# Point mutations in a minibinder designed against HPr

The target was the phosphocarrier protein HPr from Bacillota.

Target sequence: MIQFQVTVMVEGGLHARPAALLVNRAAQSQSKITLNKGDKQADGRSILGIMTLGVSQGDSLTVRVEGSDEEHVAEVIQQMFSHSL

Starting binder sequence: QEIDLSEEELRIVRDVITFVREILRDNGPEEARRLLRSFRREVKHQPKSQRRLARFYVRVFEDILDAADQ

Co-folded model of the target and the binder:
């Protein structure tokens, strides 16, 4: 299990388009992905869950990745938040 | 009757308006309704403490689609 924090840089926060990018990547992985903002939690494969987190630009999220490809998936997600999110 | 909206609910309204507009522009109303039906089914899979906001999201989504059908 790998856990890390990311900062949301995308204008408008984790709205529909960036949420869909994240869900697509999660769907291709062998790992369970969980996002936390404070006491709220979302499944990384659930666009409804991600959008109801209420994530704005500049917010910090805790990401958990657990599975057979967790190291690769964690690196990809960190790169996504650095460049695309 | 007017409902007092929390900051989270106001953000959801704005996000859903944007999302539905993008889907209608890019995929059309049939795909938007398919997504709405999928989201209705997904509400029960959300954490119990977050289901009220998830239901609110779905209701706003439906209201916007119903308005667009006019």
């Amino acid at each position: 299990m790998i856990q890390f924090q990311v900062t949301v840089m995308v204008e408008g926060g984790l709205h529909a388009r960036p949420a869909a990018l994240l869900v697509n990547r999660a769907a291709q992985s062998q790992s369970k992905i969980t996002l936390n903002k404070g006491d709220k939690q979302a499944d990384g494969r659930s666009i409804l869950g991600i959008m109801t987190l209420g994530v704005s630009q500049g917010d910090s999220l805790t990401v958990r990745v657990e599975g057979s490809d967790e190291e690769h998936v964690a690196e990809v997600i960190q790169q996504m938040f650095s460049h695309s999110l | 009757q007017e409902i007092d909206l929390s900051e989270e609910e106001l953000r959801i309204v704005r996000d859903v308006i944007t999302f539905v507009r993008e889907i209608l522009r890019d995929n059309g109303p049939e795909e938007a309704r398919r997504l709405l039906r999928s989201f209705r089914r997904e509400v029960k899979h959300q954490p119990k403490s977050q289901r009220r906001l998830a239901r609110f999201y779905v209701r706003v989504f439906e209201d916007i689609l119903d308005a667009a059908d006019q």

All structures and outcomes were computed, and none was confirmed by experiment.

## 1. Phe19→Tyr

The binder carrying Phe19→Tyr was predicted to bind on a par with its parent, the starting design. On helix 1, either ring lay against target Ala16, Ile47 and Met51. This nonpolar patch apparently accommodated the added hydroxyl without profiting from it, and phenylalanine was retained.

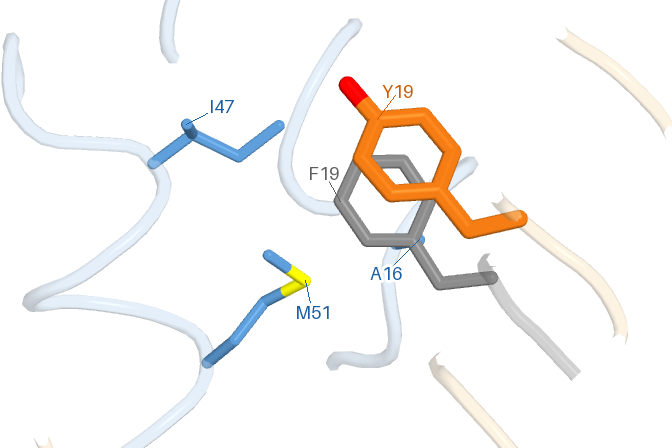
Phe19→Tyr beside target Ala16, Ile47 and Met51, with the old side chain in gray, the new one in orange and target residues in blue. These views use one predicted model apiece and draw its polar contacts as dashes; only those that persist from model to model count as bonds in the text.

## 2. Gln50→Arg

The verdict on Gln50→Arg was far poorer predicted binding. In the parent, this helix 3 glutamine rested against target Lys40 and hydrogen-bonded to the backbone of target Gln41. The mutant could not be placed reliably on HPr, so its contacts were unknown, although a longer, positive side chain may have been unwelcome beside the lysine.

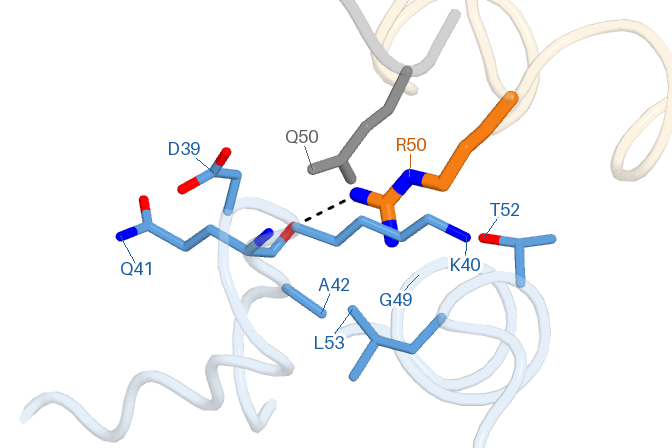
Gln50→Arg among target residues including Lys40, Gln41 and Thr52.

## 3. Tyr57→Ile

Modelling of Tyr57→Ile gave greatly improved binding, and this mutant became the parent. The helix 3 tyrosine had contacted target Leu48, Met51 and Thr52, whereas isoleucine kept only the first two. Elsewhere, binder Val16 reached target Met51, and binder Gln50 gained a hydrogen bond to target Thr52. The compact, branched side chain may have preserved the hydrophobic packing while letting its neighbours settle closer.

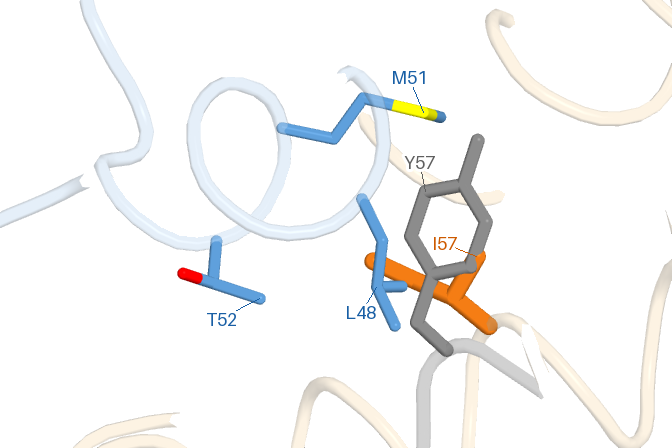
Tyr57→Ile with target Leu48, Met51 and Thr52.

## 4. Gln50→Arg in the Ile57 background

Calculations on Gln50→Arg in the new parent suggested poorer binding. Arginine kept the hydrogen bonds to the target's Gln41 backbone and to Thr52, and added packing and a backbone bond at that threonine. However, it no longer touched target Lys40, and binder Ile57 parted from target Met51. The extra polar contact seemingly did not repay the lost packing.

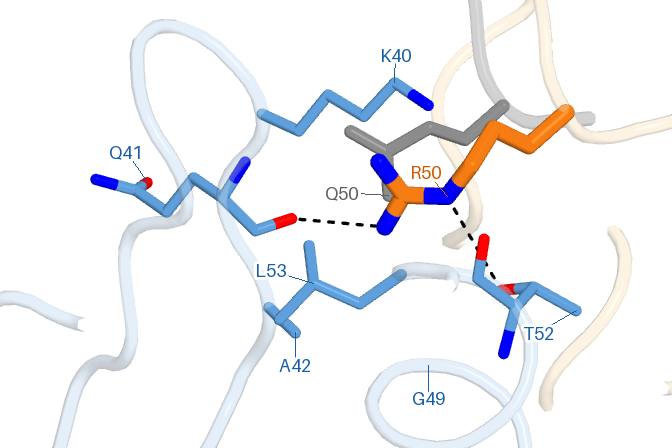
Gln50→Arg near target Lys40, Gln41, Thr52 and their neighbours.

## 5. Glu8→Ala

The Glu8→Ala mutant was expected to bind about as well as the parent. Glutamate on helix 1 had formed a salt bridge with target Lys40 and touched target Gly54. Alanine made no lasting contact, and binder Val16 also left target Met51. The ion pair probably contributed little, as is common where water competes for surface charges. The parent was kept.

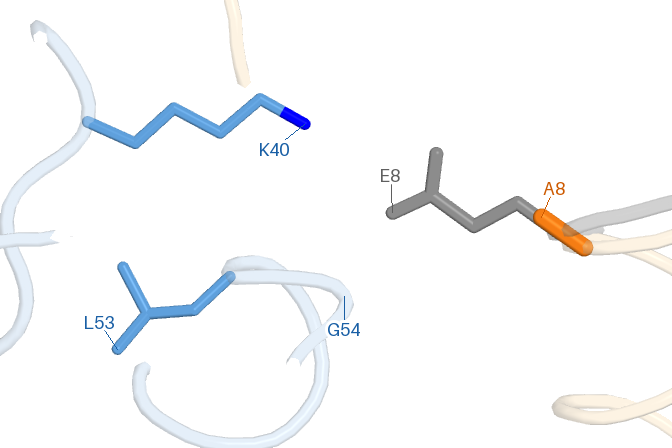
Glu8→Ala with target Lys40, Leu53 and Gly54.

## 6. Gln46→Asn

For Gln46→Asn, the result was much poorer predicted binding. This loop glutamine had only grazed target Ser46, Leu48, Gly49 and Thr52, and the shorter amide no longer reached the serine. Binder Arg11 gained a hydrogen bond to the target's Gly54 backbone, and binder Ile12 met target Thr52. Meanwhile, binder Gln50 lost its bond to target Thr52 and binder Ile57 its contact with target Met51, so the cost may have been indirect.

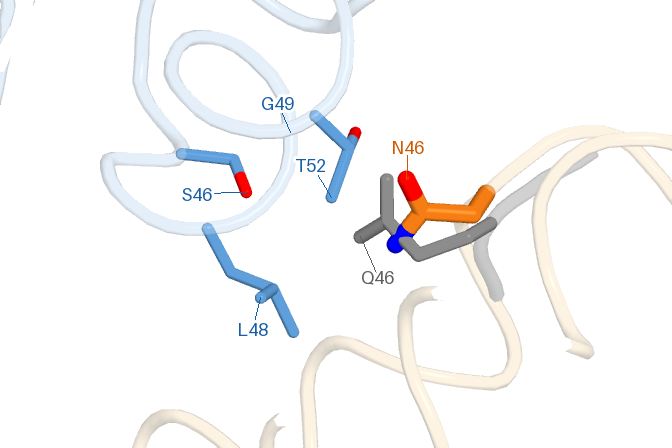
Gln46→Asn beside target Ser46, Leu48, Gly49 and Thr52.

## 7. Phe56→Leu

The model returned essentially unaltered binding for Phe56→Leu, which was not carried forward. Neither side chain made a persistent contact with HPr, consistent with this helix 3 position lying outside the binding surface.

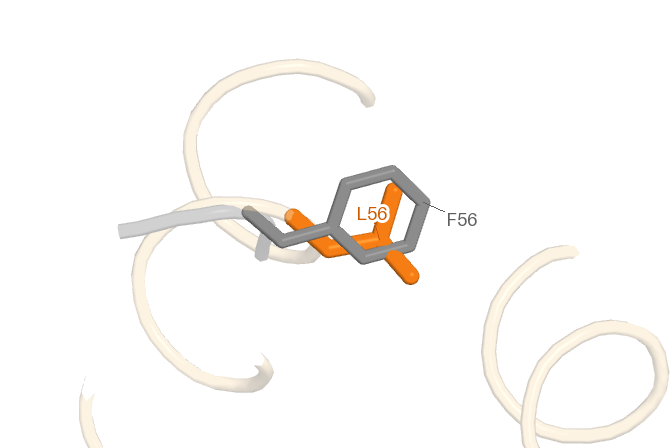
Phe56→Leu, with no target residue near enough to be drawn.

## 8. Gln46→Ala

Evaluation of Gln46→Ala predicted little change in binding, and the parent was retained. Alanine gave up the glutamine's faint contacts, and the binder shifted. Binder Ile12 and Asp15 met target Met51, with Ile12 also reaching target Thr52, while binder Glu8 left target Lys40 and Gly54 and binder Phe19 left target Ile47. The glutamine thus seemed dispensable, and the asparagine penalty may have reflected that residue's particular geometry more than simple shortening.

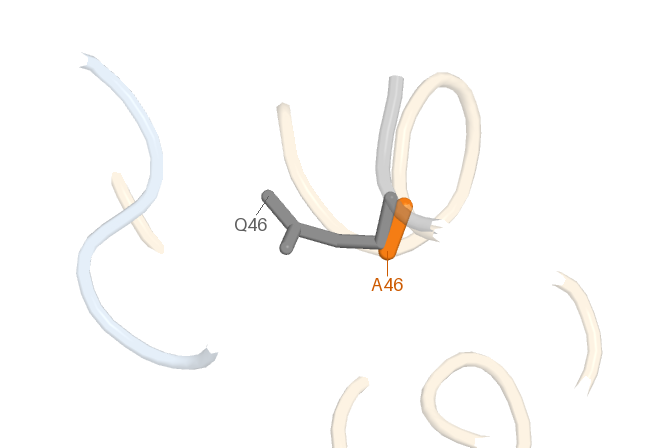
Gln46→Ala, with the old binder superposed on the new pose and no target residue close enough to draw.

## 9. Ala54→Val

Predicted binding of the Ala54→Val mutant was far weaker than that of the parent. Both residues sat against target Leu48, but with valine, binder Gln50 lost target Lys40 and the Gln41 backbone, and binder Glu8 lost target Gly54. The added bulk probably acted as a wedge where helix 3 needed to approach HPr closely.

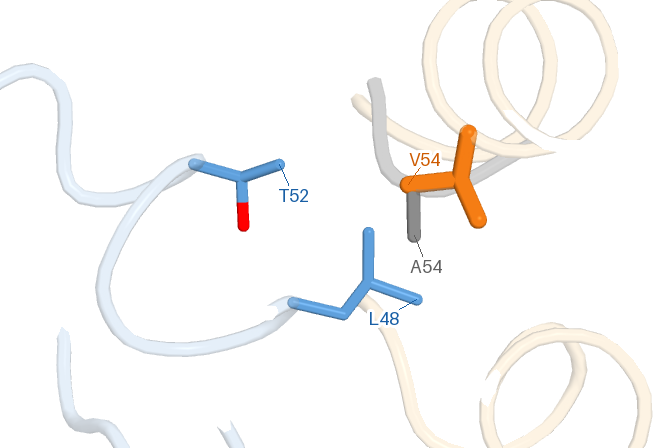
Ala54→Val with target Leu48 and Thr52.

## 10. Leu53→Tyr

On balance, Leu53→Tyr left computed binding about the same and was not adopted. Either side chain leaned on target Thr52 from helix 3. Binder Gln50 gained packing against that threonine, while binder Glu8 and Val16 lost target Gly54 and Met51, respectively. The site appeared to have room for a ring but no need of one.

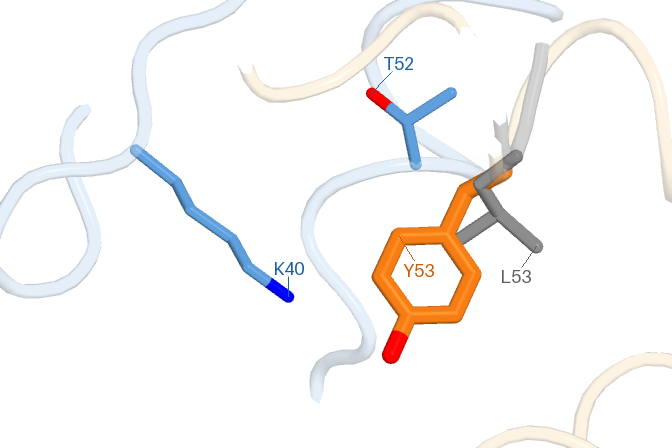
Leu53→Tyr near target Lys40 and Thr52.

## 11. Phe39→Gln

Modelled binding was severely impaired by Phe39→Gln. From helix 2, phenylalanine had covered target Ile47, Leu48 and Met51. Glutamine packed only against Ile47 and hydrogen-bonded to the target backbone at Arg45 and Ile47. The binder moved, with its Ile12 and Asp15 reaching target Met51 and its Phe19 reaching target Arg17, while contacts with target His15, Lys40 and Gly54 were lost. Polar bonds were apparently a poor exchange for burying a hydrophobic patch.

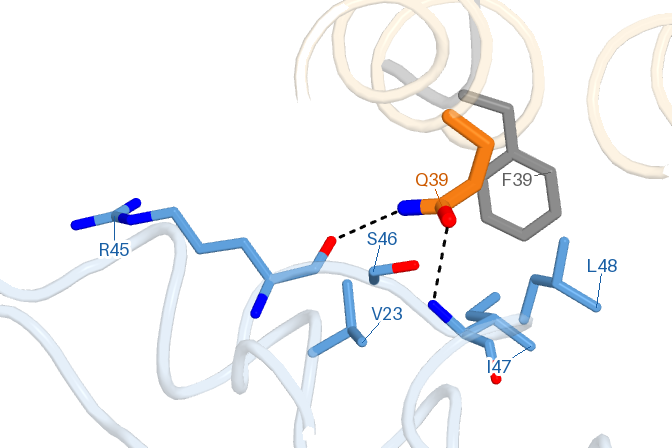
Phe39→Gln near target Arg45, Ser46, Ile47 and Leu48, with the old binder superposed on the new pose.

## 12. Glu22→Lys

Calculations on Glu22→Lys pointed to poorer binding. The helix 1 glutamate had lightly brushed target Arg17, whereas lysine found no stable partner. Binder Ile12 gained target Thr52, but binder Gln50 lost its bond to that residue and binder Ile57 lost target Met51. Reversing the charge near an arginine may have turned a weak attraction into repulsion.

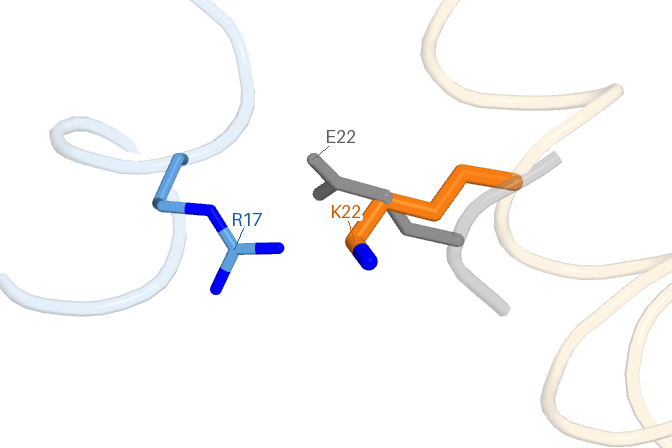
Glu22→Lys with target Arg17.

## 13. Phe39→Arg

The Phe39→Arg mutant was predicted to bind far more weakly than the parent. No dependable arrangement of the complex emerged, so the arginine's contacts could not be described. As with glutamine, the likely cause was the loss of a nonpolar cover for target Ile47, Leu48 and Met51, a surface ill suited to burying a charge.

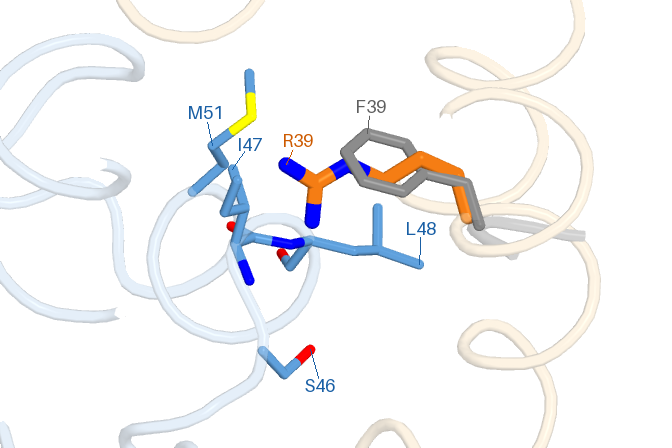
Phe39→Arg laid onto the parent's pose, beside target Ser46, Ile47, Leu48 and Met51.

## 14. Phe19→Trp

The conclusion for Phe19→Trp was that predicted binding hardly changed, and the parent stood. Like phenylalanine, tryptophan rested on target Ala16 and Ile47. Binder Gln50 gained packing against target Thr52, and binder Glu8 lost its salt bridge to target Lys40. Together with the tyrosine mutant, this suggested tolerance of aromatic rings of different sizes.

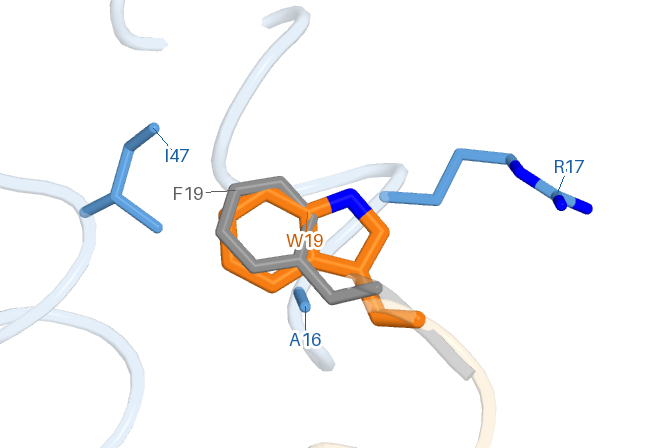
Phe19→Trp with target Ala16, Arg17 and Ile47.

## 15. Gln50→Phe

Modelling of Gln50→Phe indicated greatly impaired binding. The ring lay against target Thr52 but could not reproduce the amide's hydrogen bonds, and it did not contact target Lys40. In a shifted pose, binder Phe19 exchanged target Ile47 for Arg17 and Ala20, binder Glu42 bonded to the target's Ile47 backbone, and binder Glu8 lost its contacts. Glutamine may therefore have helped to hold the binder in register.

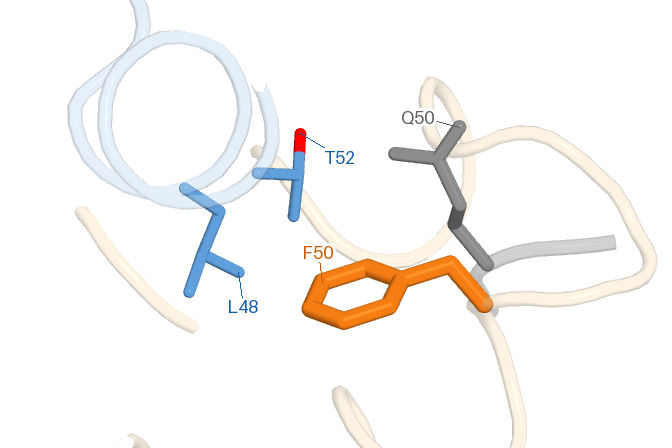
Gln50→Phe near target Leu48 and Thr52, with the old binder superposed on the new pose.

## 16. Gln50→Ala

Computation suggested much poorer binding for Gln50→Ala. Alanine only skimmed target Thr52, forfeiting the glutamine's hydrogen bonds and its contact with target Lys40, and binder Ile57 lost target Met51. A new salt bridge from binder Asp26 to target Arg17 and a contact between binder Ile12 and target Thr52 did not compensate. Since small, aromatic and cationic replacements all fared worse, the site seemed to need glutamine's particular reach and neutral amide.

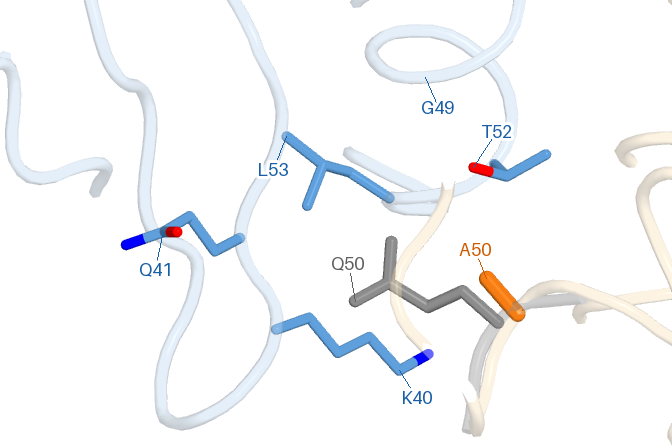
Gln50→Ala among target residues including Lys40, Gln41 and Thr52.

## 17. Ile12→Leu

The Ile12→Leu mutant was predicted to bind more strongly than the parent, which it replaced. Both isomers made only glancing contact with target Met51 from helix 1, and binder Glu8 and Val16 lost target Gly54 and Met51, respectively. The contacts did not explain the gain.

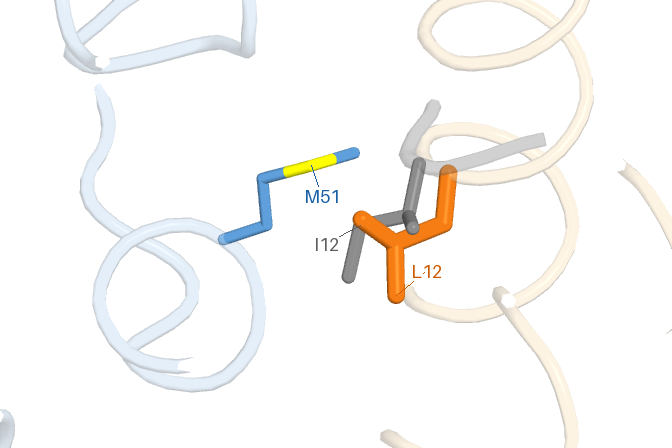
Ile12→Leu beside target Met51.

## 18. Ile57→Leu

The outcome of Ile57→Leu was far poorer predicted binding. Isoleucine had spanned target Leu48 and Met51, whereas leucine reached only Leu48. Tyrosine had touched both and was also inferior, so the advantage probably lay in isoleucine's compact, β-branched shape more than in hydrophobicity or any single contact.

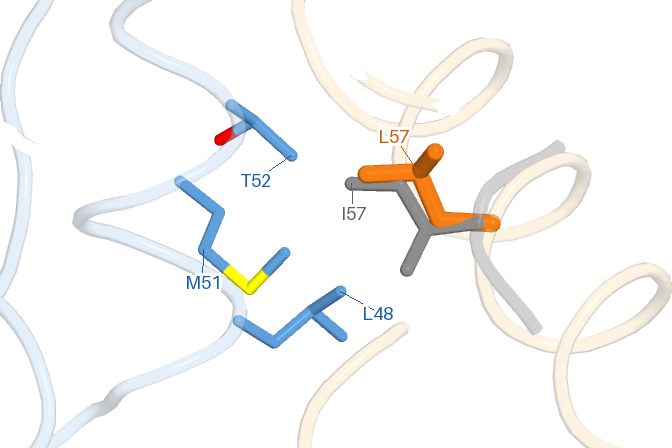
Ile57→Leu with target Leu48, Met51 and Thr52.

## The final design and the preferences of HPr

The best design combined Tyr57→Ile and Ile12→Leu. Its interface was modelled with confidence, and it was predicted to bind far better than the starting design.

Final binder sequence: QEIDLSEEELRLVRDVITFVREILRDNGPEEARRLLRSFRREVKHQPKSQRRLARFIVRVFEDILDAADQ

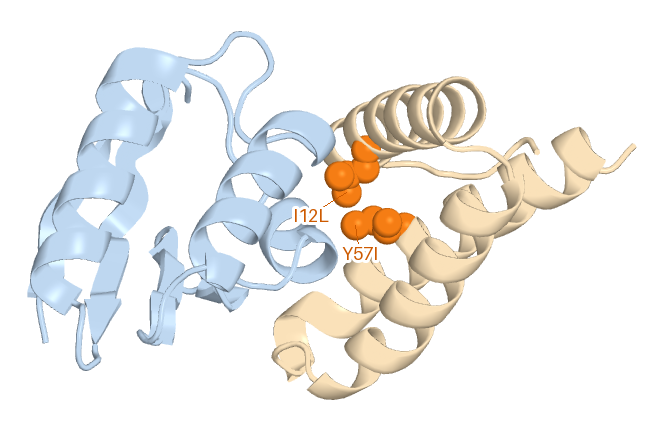
The final complex, with HPr in pale blue, the binder in pale orange and the side chains changed by Ile12→Leu and Tyr57→Ile as orange spheres.

The predictions favored a closely fitted nonpolar cover over target Ile47, Leu48 and Met51. In the binder, this meant phenylalanine at position 39, a small alanine at 54 and isoleucine at 57, with any of the tested aromatics at 19 facing target Ala16 and Ile47. Beside this core, they favored glutamine at binder position 50, lying against target Lys40 and hydrogen-bonding to the target's Gln41 backbone and Thr52. Leucine was preferred to isoleucine at binder position 12, for reasons that remained unclear.

The binder tolerated alanine at 8 or 46, tyrosine at 53 and leucine at 56, without computed benefit. The changes that the predictions argued against were polar or charged residues at 39, added bulk at 54, tyrosine or leucine at 57, replacement of Gln50, asparagine at 46, and a positive charge at 22 near target Arg17.